# A nanobody against a Streptomyces NAD(P)-binding domain-containing protein

Target sequence: MTTVTLLHPGAMGAEVGAQAHRAGTRVLHVPTGRGSASVERARKAGLEAAESLGSALAVSDLVLSICPPHAAEDVAREVLEHAFTGVYVEANAISPDRALRIDAACRERGVVMVDGSIIGAPPPPDRTAPRGST

Starting nanobody (VHH): QVQLVESGGGLVQAGGSLRLSCGASGTTDIPLYGGWYRQASGKQRELVASITPDDYAVYADSVKGRFTISRDNAKNTVYLQMNSLKPEDTAVYYCKAIIFEGYKFSSYWGQGTQVTVSS

In silico complex, binder last:
Amino acid sequence: MTTVTLLHPGAMGAEVGAQAHRAGTRVLHVPTGRGSASVERARKAGLEAAESLGSALAVSDLVLSICPPHAAEDVAREVLEHAFTGVYVEANAISPDRALRIDAACRERGVVMVDGSIIGAPPPPDRTAPRGST
Amino acid sequence: QVQLVESGGGLVQAGGSLRLSCGASGTTDIPLYGGWYRQASGKQRELVASITPDDYAVYADSVKGRFTISRDNAKNTVYLQMNSLKPEDTAVYYCKAIIFEGYKFSSYWGQGTQVTVSS
């Protein structure tokens, strides 16, 4: 069974995580330090709570980074502070410069960064029912 | 069912070369990750080299300049060219692939192939 650490289950992250979970992937999230809305989205998505980032990474084949663009480098740095040597899927809408910095940091640690555009994004919500949540 | 089929291992003298192959069957998608790992007797498995769909490669420091990872998308195969082999390269070599298909992430390992470098 393939295990993925999802960082983090915002609206888009939770939907991508839910689709992967329904398709048969074990999807972990790290609730420590996250708000109640994030934890609830993860629960509704069927994601498995890990005790810590370190414990999630130890059992994961890859990290899926879906977070606000301004957090993308911080998320990568947190992952790279662990002995993670798997695949880092960068699925955020970030500038080329920011993507290059994350890629360089991954290379220094023997981590392969993959452009997350290859996995695609879930379809947008119904256009007649706008959703203003984070 | 996706299967990884490894080949190319064996016994070689120091300074020699081997080419490992890892073919993926049961899928037409290009893996989003292809990698070679090795495990020497009494040691932990370590990453040797990996490659992305855009042909970017990462190497362990111990093999840089001697090993080259590549892929052939038409054959869905990842290669490891190992040149200037040293006795320290003796290990079981494993290939790994991660495939994304139908919203599912699937990770596969080969069974391993022995590489023995004699002095």
């Amino acid at each position: 069974m393939t295990t993925v650490t999802l960082l983090h289950p915002g609206a888009m992250g939770a939907e991508v995580g839910a689709q992967a979970h329904r398709a048969g992937t074990r999807v972990l999230h790290v609730p420590t330090g996250r708000g109640s809305a994030s934890v609830e989205r993860a629960r509704k998505a069927g994601l498995e709570a890990a005790e810590s980032l370190g414990s999630a990474l130890a059992v994961s084949d890859l990290v899926l980074s879906i977070c606000p663009p301004h957090a993308a480098e911080d998320v990568a740095r947190e992952v790279l502070e662990h002995a993670f040597t798997g695949v880092y899927v960068e699925a955020n809408a970030i500038s080329p410069d920011r993507a290059l910095r994350i890629d360089a940091a991954c290379r220094e640690r023997g981590v392969v960064m993959v452009d997350g555009s290859i996995i695609g994004a879930p379809p947008p919500p119904d256009r007649t029912a706008p959703r203003g949540s984070t | 069912q996706v299967q990884l089929v490894e080949s190319g291992g064996g016994l070689v003298q120091a300074g020699g070369s081997l080419r490992l192959s890892c073919g993926a069957s049961g899928t037409t998608d290009i893996p989003l990750y292809g990698g070679w790992y090795r495990q020497a007797s009494g040691k932990q498995r370590e990453l040797v080299a990996s490659i992305t769909p855009d042909d970017y490669a990462v190497y362990a420091d111990s093999v840089k300049g001697r090993f080259t990872i590549s892929r052939d998308n038409a054959k869905n195969t990842v290669y490891l060219q190992m040149n200037s082999l040293k006795p320290e390269d003796t290990a079981v070599y494993y290939c790994k692939a991660i495939i994304f298909e139908g919203y599912k992430f699937s990770s596969y390992w080969g069974q391993g192939t022995q590489v023995t470098v004699s002095s």

The site combined hydrophobic strand residues of the target (V4, L62, V87, V112) with a helix bearing Q19, A20 and A23, and with charges at D61 and R107. The nanobody's CDR1 and CDR2 met the target around V112, while CDR3 reached D61, T2, I119 and the helix. Numbering is sequential along each chain and follows no antibody scheme.

All structures were modelled, and every statement about binding is a prediction drawn from those models rather than a measurement. Each mutant was compared with its parent, the best design up to that point.

## The loops facing the target's strands

The CDR3 replacement I98L was predicted to weaken affinity for the target. Isoleucine had rested against the target's D61, whereas leucine lay against L62 and V87. These partners suited a hydrocarbon side chain, but the binder's K96 lost its salt bridge to D61, and two CDR2 contacts disappeared. Those losses may have outweighed the local gain, and I98 stayed.

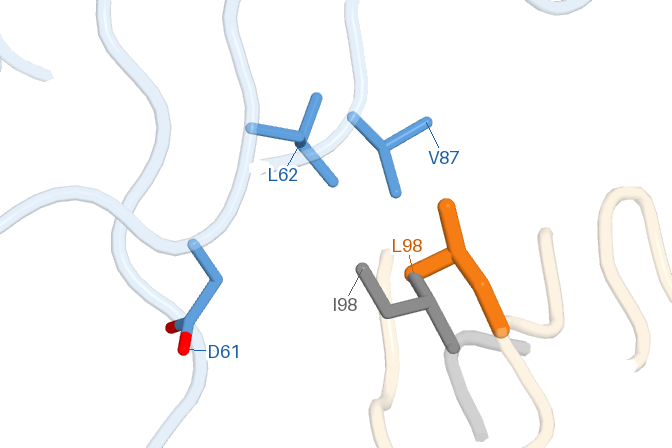
Replacement I98L beside the target's D61, L62 and V87, with the old side chain gray, the new one orange and target residues blue. The close-ups each come from a single predicted structure, whose polar contacts are dashed; a bond that most other predictions lack is treated as absent in the text.

The mutant combining T52I, I98T and Y103I was predicted to bind far less tightly than the parent. The original side chains had touched the target's V112, D61 and Q19, respectively. The mutant could not be placed reliably on the target, so no single replacement could be blamed, and none was kept.

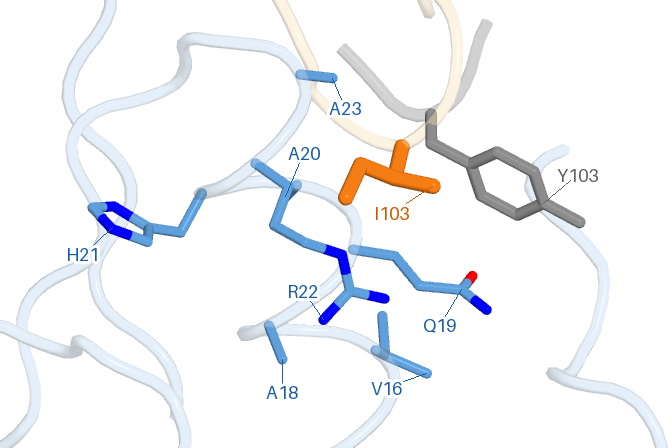
Replacement Y103I, laid onto the parent's pose, near the target's V16, Q19, A20 and A23.

The V58A mutant, altered in CDR2, was expected to bind more avidly and became the parent. Valine had touched the target's G110 and V112, but alanine made no lasting contact. The binder's T52 also left V112, while its P53 gained the target's I118. Removing a branched side chain may have let the loop settle differently, although the contacts alone did not explain the gain.

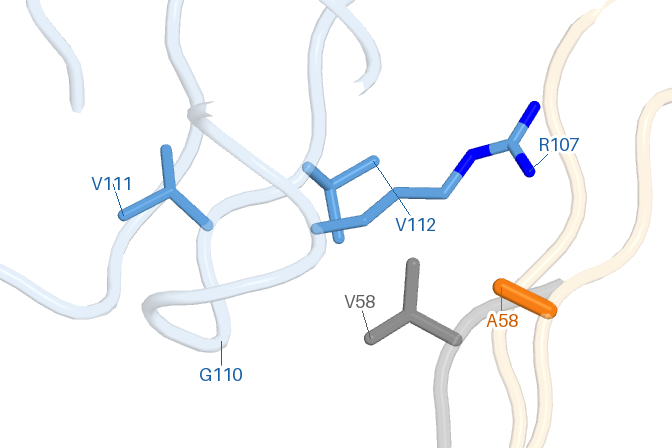
Replacement V58A near the target's R107, G110, V111 and V112.

With Y33G in CDR1, the modelled interaction suffered. The tyrosine ring had covered the target's V87 and V112, while glycine only grazed V114. The binder's L47, S50 and A58 found new contacts, but its Y56 lost a hydrogen bond to the target's R107. The two valines probably needed a broad side chain over them, and Y33 was retained.

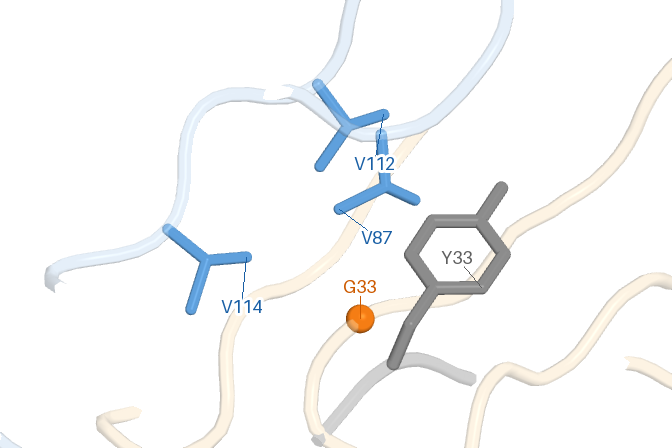
Replacement Y33G beside the target's V87, V112 and V114.

The neighbouring replacement L32Q seemed, by prediction, to help binding greatly and was carried forward. Leucine had only brushed the target's V87, V114, I118 and I119, whereas glutamine lay firmly against V114 and I118. The whole binder shifted, bringing framework residues Y37 and L47 to the target's T85, the former with a hydrogen bond, and giving up a few contacts elsewhere. A polar residue is an unexpected partner for valine and isoleucine, so the benefit may have come from the new seating as much as from glutamine itself.

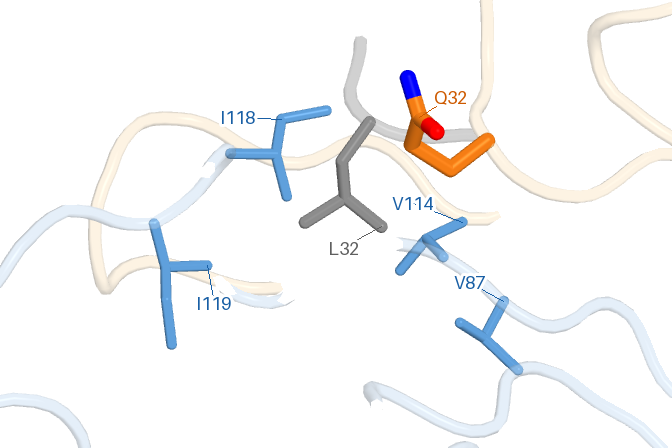
Replacement L32Q among the target's V87, V114, I118 and I119.

## CDR2 and the edges of the site

Once Y56W was introduced, the nanobody became a weaker binder in the prediction. Tyrosine and tryptophan both lay against the target's R107, as aromatic rings often do with arginine. The larger ring found no additional partner, and the contacts gave no clear reason for the decline. The parent was unchanged.

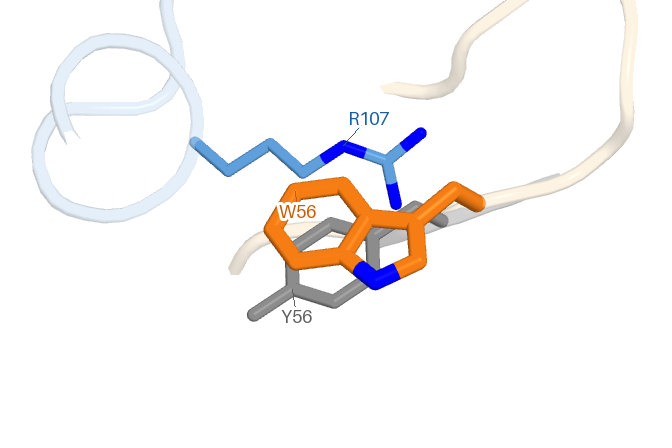
Replacement Y56W next to the target's R107.

Together, T52N, Y56R and S107A were predicted to improve affinity, and all three entered the parent. At binder position 52, a contact with the target's V112 gave way to a hydrogen bond from asparagine to the M113 backbone. R56 formed a salt bridge with the target's D103, although it remained near the like charge of R107. In CDR3, A107 gave up serine's hydrogen bonds to the target's T2 and D61, but kept the backbone bond to T2 and touched both residues. The new polar pairings were plausible sources of the gain, but no replacement was tested alone.

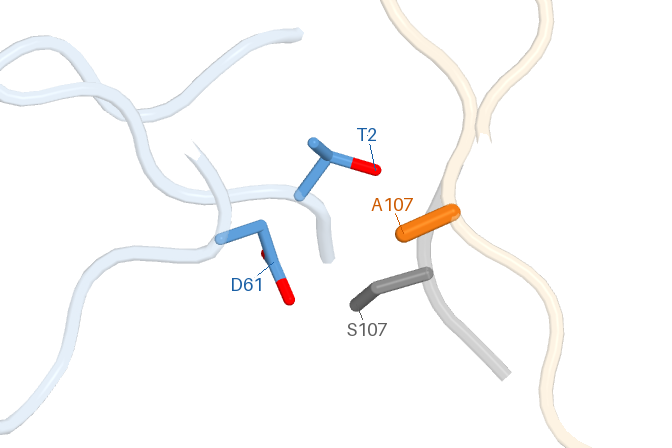
Replacement S107A beside the target's T2 and D61.

The Y59S mutant was predicted to bind less tightly than the parent and was set aside. Both side chains only skimmed the target's G110. The binder's A58 lost contact with the target's V112, while its F100 gained L62. Tyrosine may have supported CDR2 indirectly, since its own contact explained little.

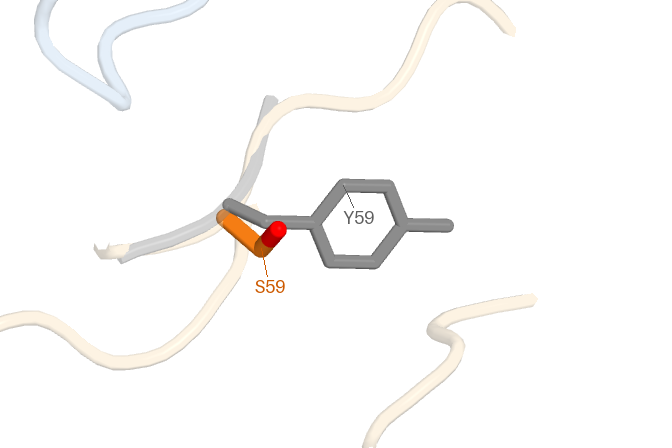
Replacement Y59S, with no target residue close enough to be drawn.

The N52K mutant was expected to bind far less avidly. Lysine kept the hydrogen bond to the target's M113 backbone and added a salt bridge to D103. However, the binder shifted: CDR3 gained contacts, but Q32 left the target's I118, and Y37 and L47 lost their hold on T85. Accommodating the long side chain apparently cost more than the ion pair returned, and N52 stayed.

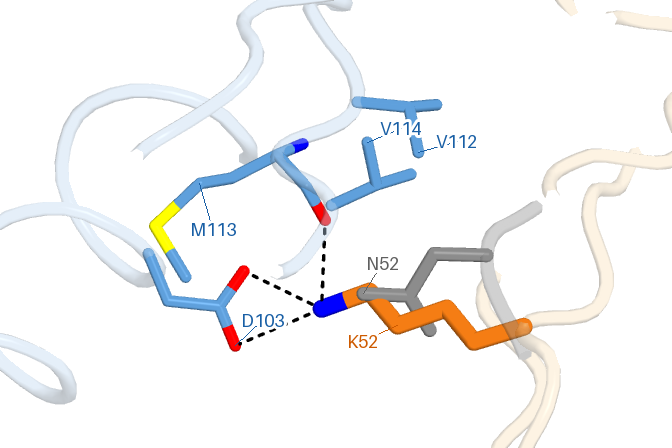
Replacement N52K near the target's D103, V112, M113 and V114.

## CDR3 and the surface around I119 and V112

With F105Y, the modelled interaction suffered badly. Phenylalanine had sat among the target's V4, A20, L62 and I119. Tyrosine kept these partners and the backbone bond to T2, and also touched T25, but the binder's A58 and F100 lost contacts. A hydroxyl is costly to bury among nonpolar groups without a hydrogen-bond partner, which may explain the result. F105 was retained.

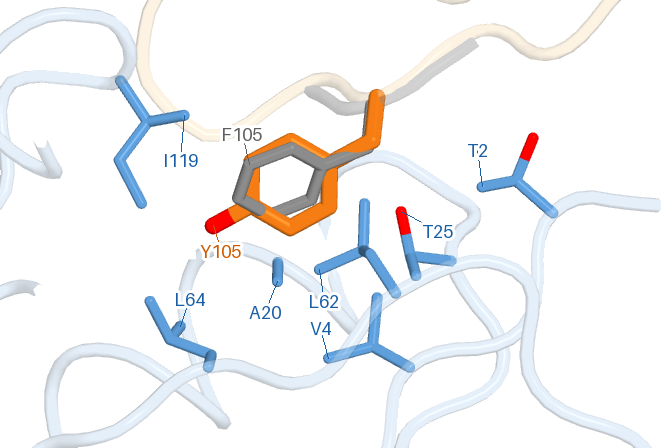
Replacement F105Y among the target's T2, V4, A20, T25, L62, L64 and I119.

The combination of D29V, S50N and F100D seemed, by prediction, to hurt binding severely and was dropped. Binder position 29 had no stable contact in either form. N50 stayed against the target's V112 and added a hydrogen bond to the G110 backbone, while N52 lost its bond to M113. F100 had covered the target's V89, V114, I118 and I119, but aspartate scarcely reached I119. Losing that nonpolar cover was a likely cause, though the other replacements may have contributed.

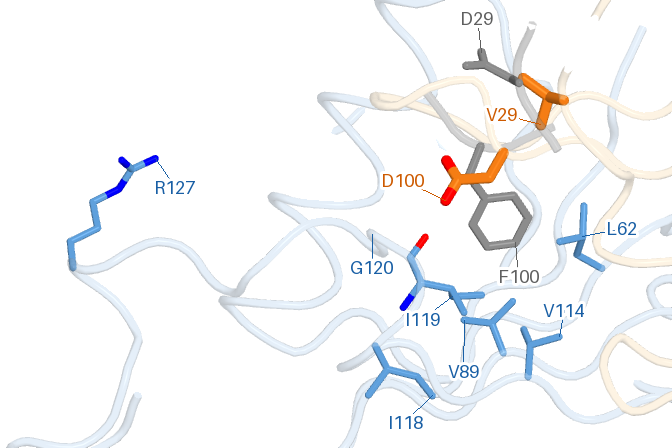
Replacements F100D and D29V, with target residues including V89, V114, I118 and I119.

Once S50F, Y59L and G102L were introduced, the nanobody became a much weaker binder in the prediction, with no dependable pose. In the parent, S50 had lain against the target's V112, Y59 had grazed G110, and G102 had made a backbone-to-backbone hydrogen bond with G120. Bulk at either of the two small residues could have prevented close approach, but the effects could not be separated. None was kept.

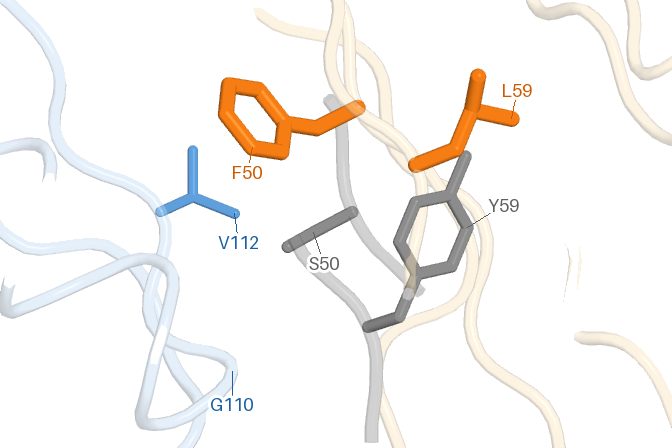
Replacements S50F and Y59L near the target's G110 and V112.

S50I alone was predicted to weaken affinity sharply. Isoleucine touched the target's V111 as well as V112, but the binder's A58 lost both of them, and Y37 lost its bond to the T85 backbone. New CDR3 contacts did not compensate. The branched side chain appeared to displace a neighbour from an already occupied surface, so serine stayed.

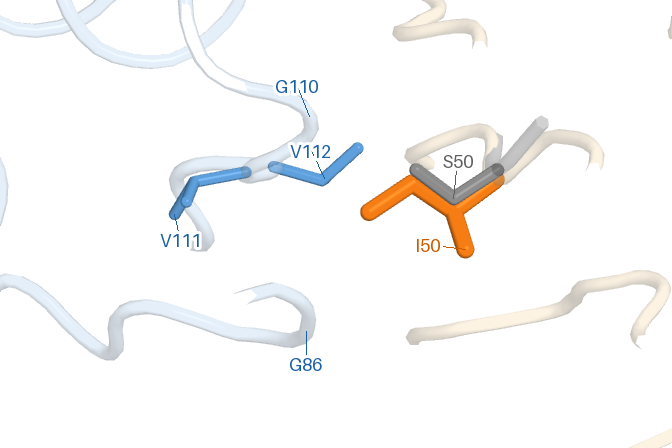
Replacement S50I beside the target's G86, G110, V111 and V112.

The F100K mutant was predicted to bind far less tightly than the parent and was not kept. Lysine abandoned the hydrophobic patch that phenylalanine had covered and only brushed the target's G120. The binder's G102 lost its backbone bond to G120, and Y103 left I119. The ring probably both covered the patch and positioned the rest of the loop, which a flexible, charged chain could not do.

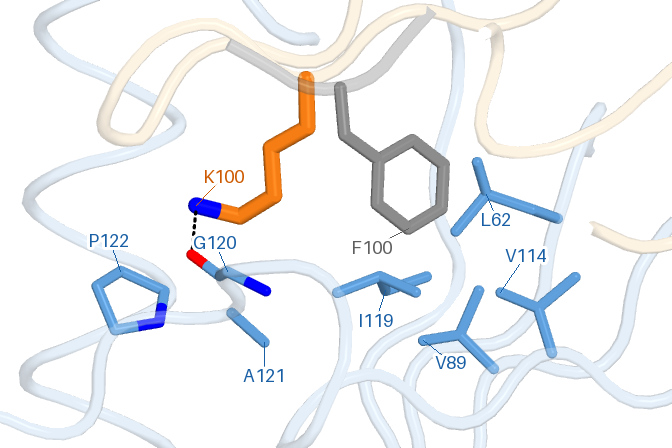
Replacement F100K near the target's V89, V114, I119 and G120.

The mutant carrying Y33D, F100V and A107Q was expected to bind far less avidly and was discarded. D33 kept the target's V87 but lost V112. V100 reached I118 and I119 but fell short of V89 and V114. Q107 kept the backbone bond to T2 without alanine's close fit against T2 and D61, and the framework lost its hold on T85. Shrinking both aromatic residues plausibly uncovered nonpolar surface, though individual shares were unknown.

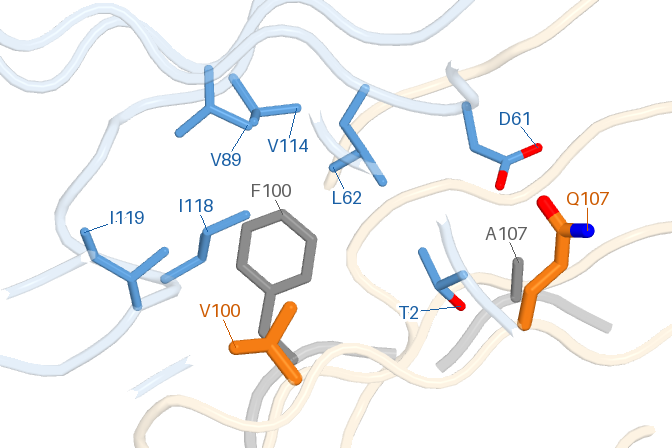
Replacements F100V and A107Q, with the target's T2, D61, L62, V89, V114, I118 and I119.

## What the target asked of a binder

The best design carried L32Q, T52N, Y56R, V58A and S107A. It was predicted to bind far better than the starting nanobody, with a confidently modelled interface.

Final sequence: QVQLVESGGGLVQAGGSLRLSCGASGTTDIPQYGGWYRQASGKQRELVASINPDDRAAYADSVKGRFTISRDNAKNTVYLQMNSLKPEDTAVYYCKAIIFEGYKFSAYWGQGTQVTVSS

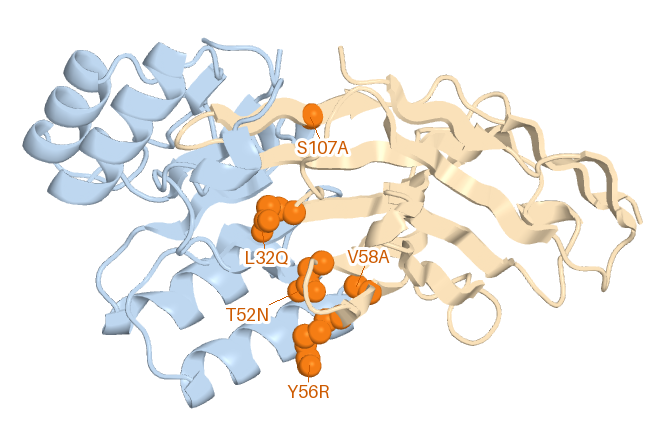
The final complex, with the target pale blue, the binder pale orange and side chains that differ from the start shown as orange spheres.

The predictions favored three aromatic residues over the target's hydrophobic surface: Y33 on V87 and V112, F100 on V89, V114, I118 and I119, and F105 among V4, A20, L62 and I119. They favored small side chains at binder positions 50 and 58, near the target's V112, and glutamine at 32, whose arrival brought the framework against T85. I98 and Y59 were also preferred to the alternatives tried.

Polar contacts completed the favored interface: N52 to the target's M113 backbone, R56 to D103, K96 to D61, and backbone bonds from G102 to G120 and from F105 and A107 to T2. The evidence for N52, R56 and A107 over the starting residues applied only to the three together.

The predictions argued against charge at binder position 100, a hydroxyl at 105, loss of the ring at 33, bulk at 50, lysine at 52 and tryptophan at 56. An added contact, even a salt bridge, was repeatedly disfavored when it came at the expense of established contacts elsewhere.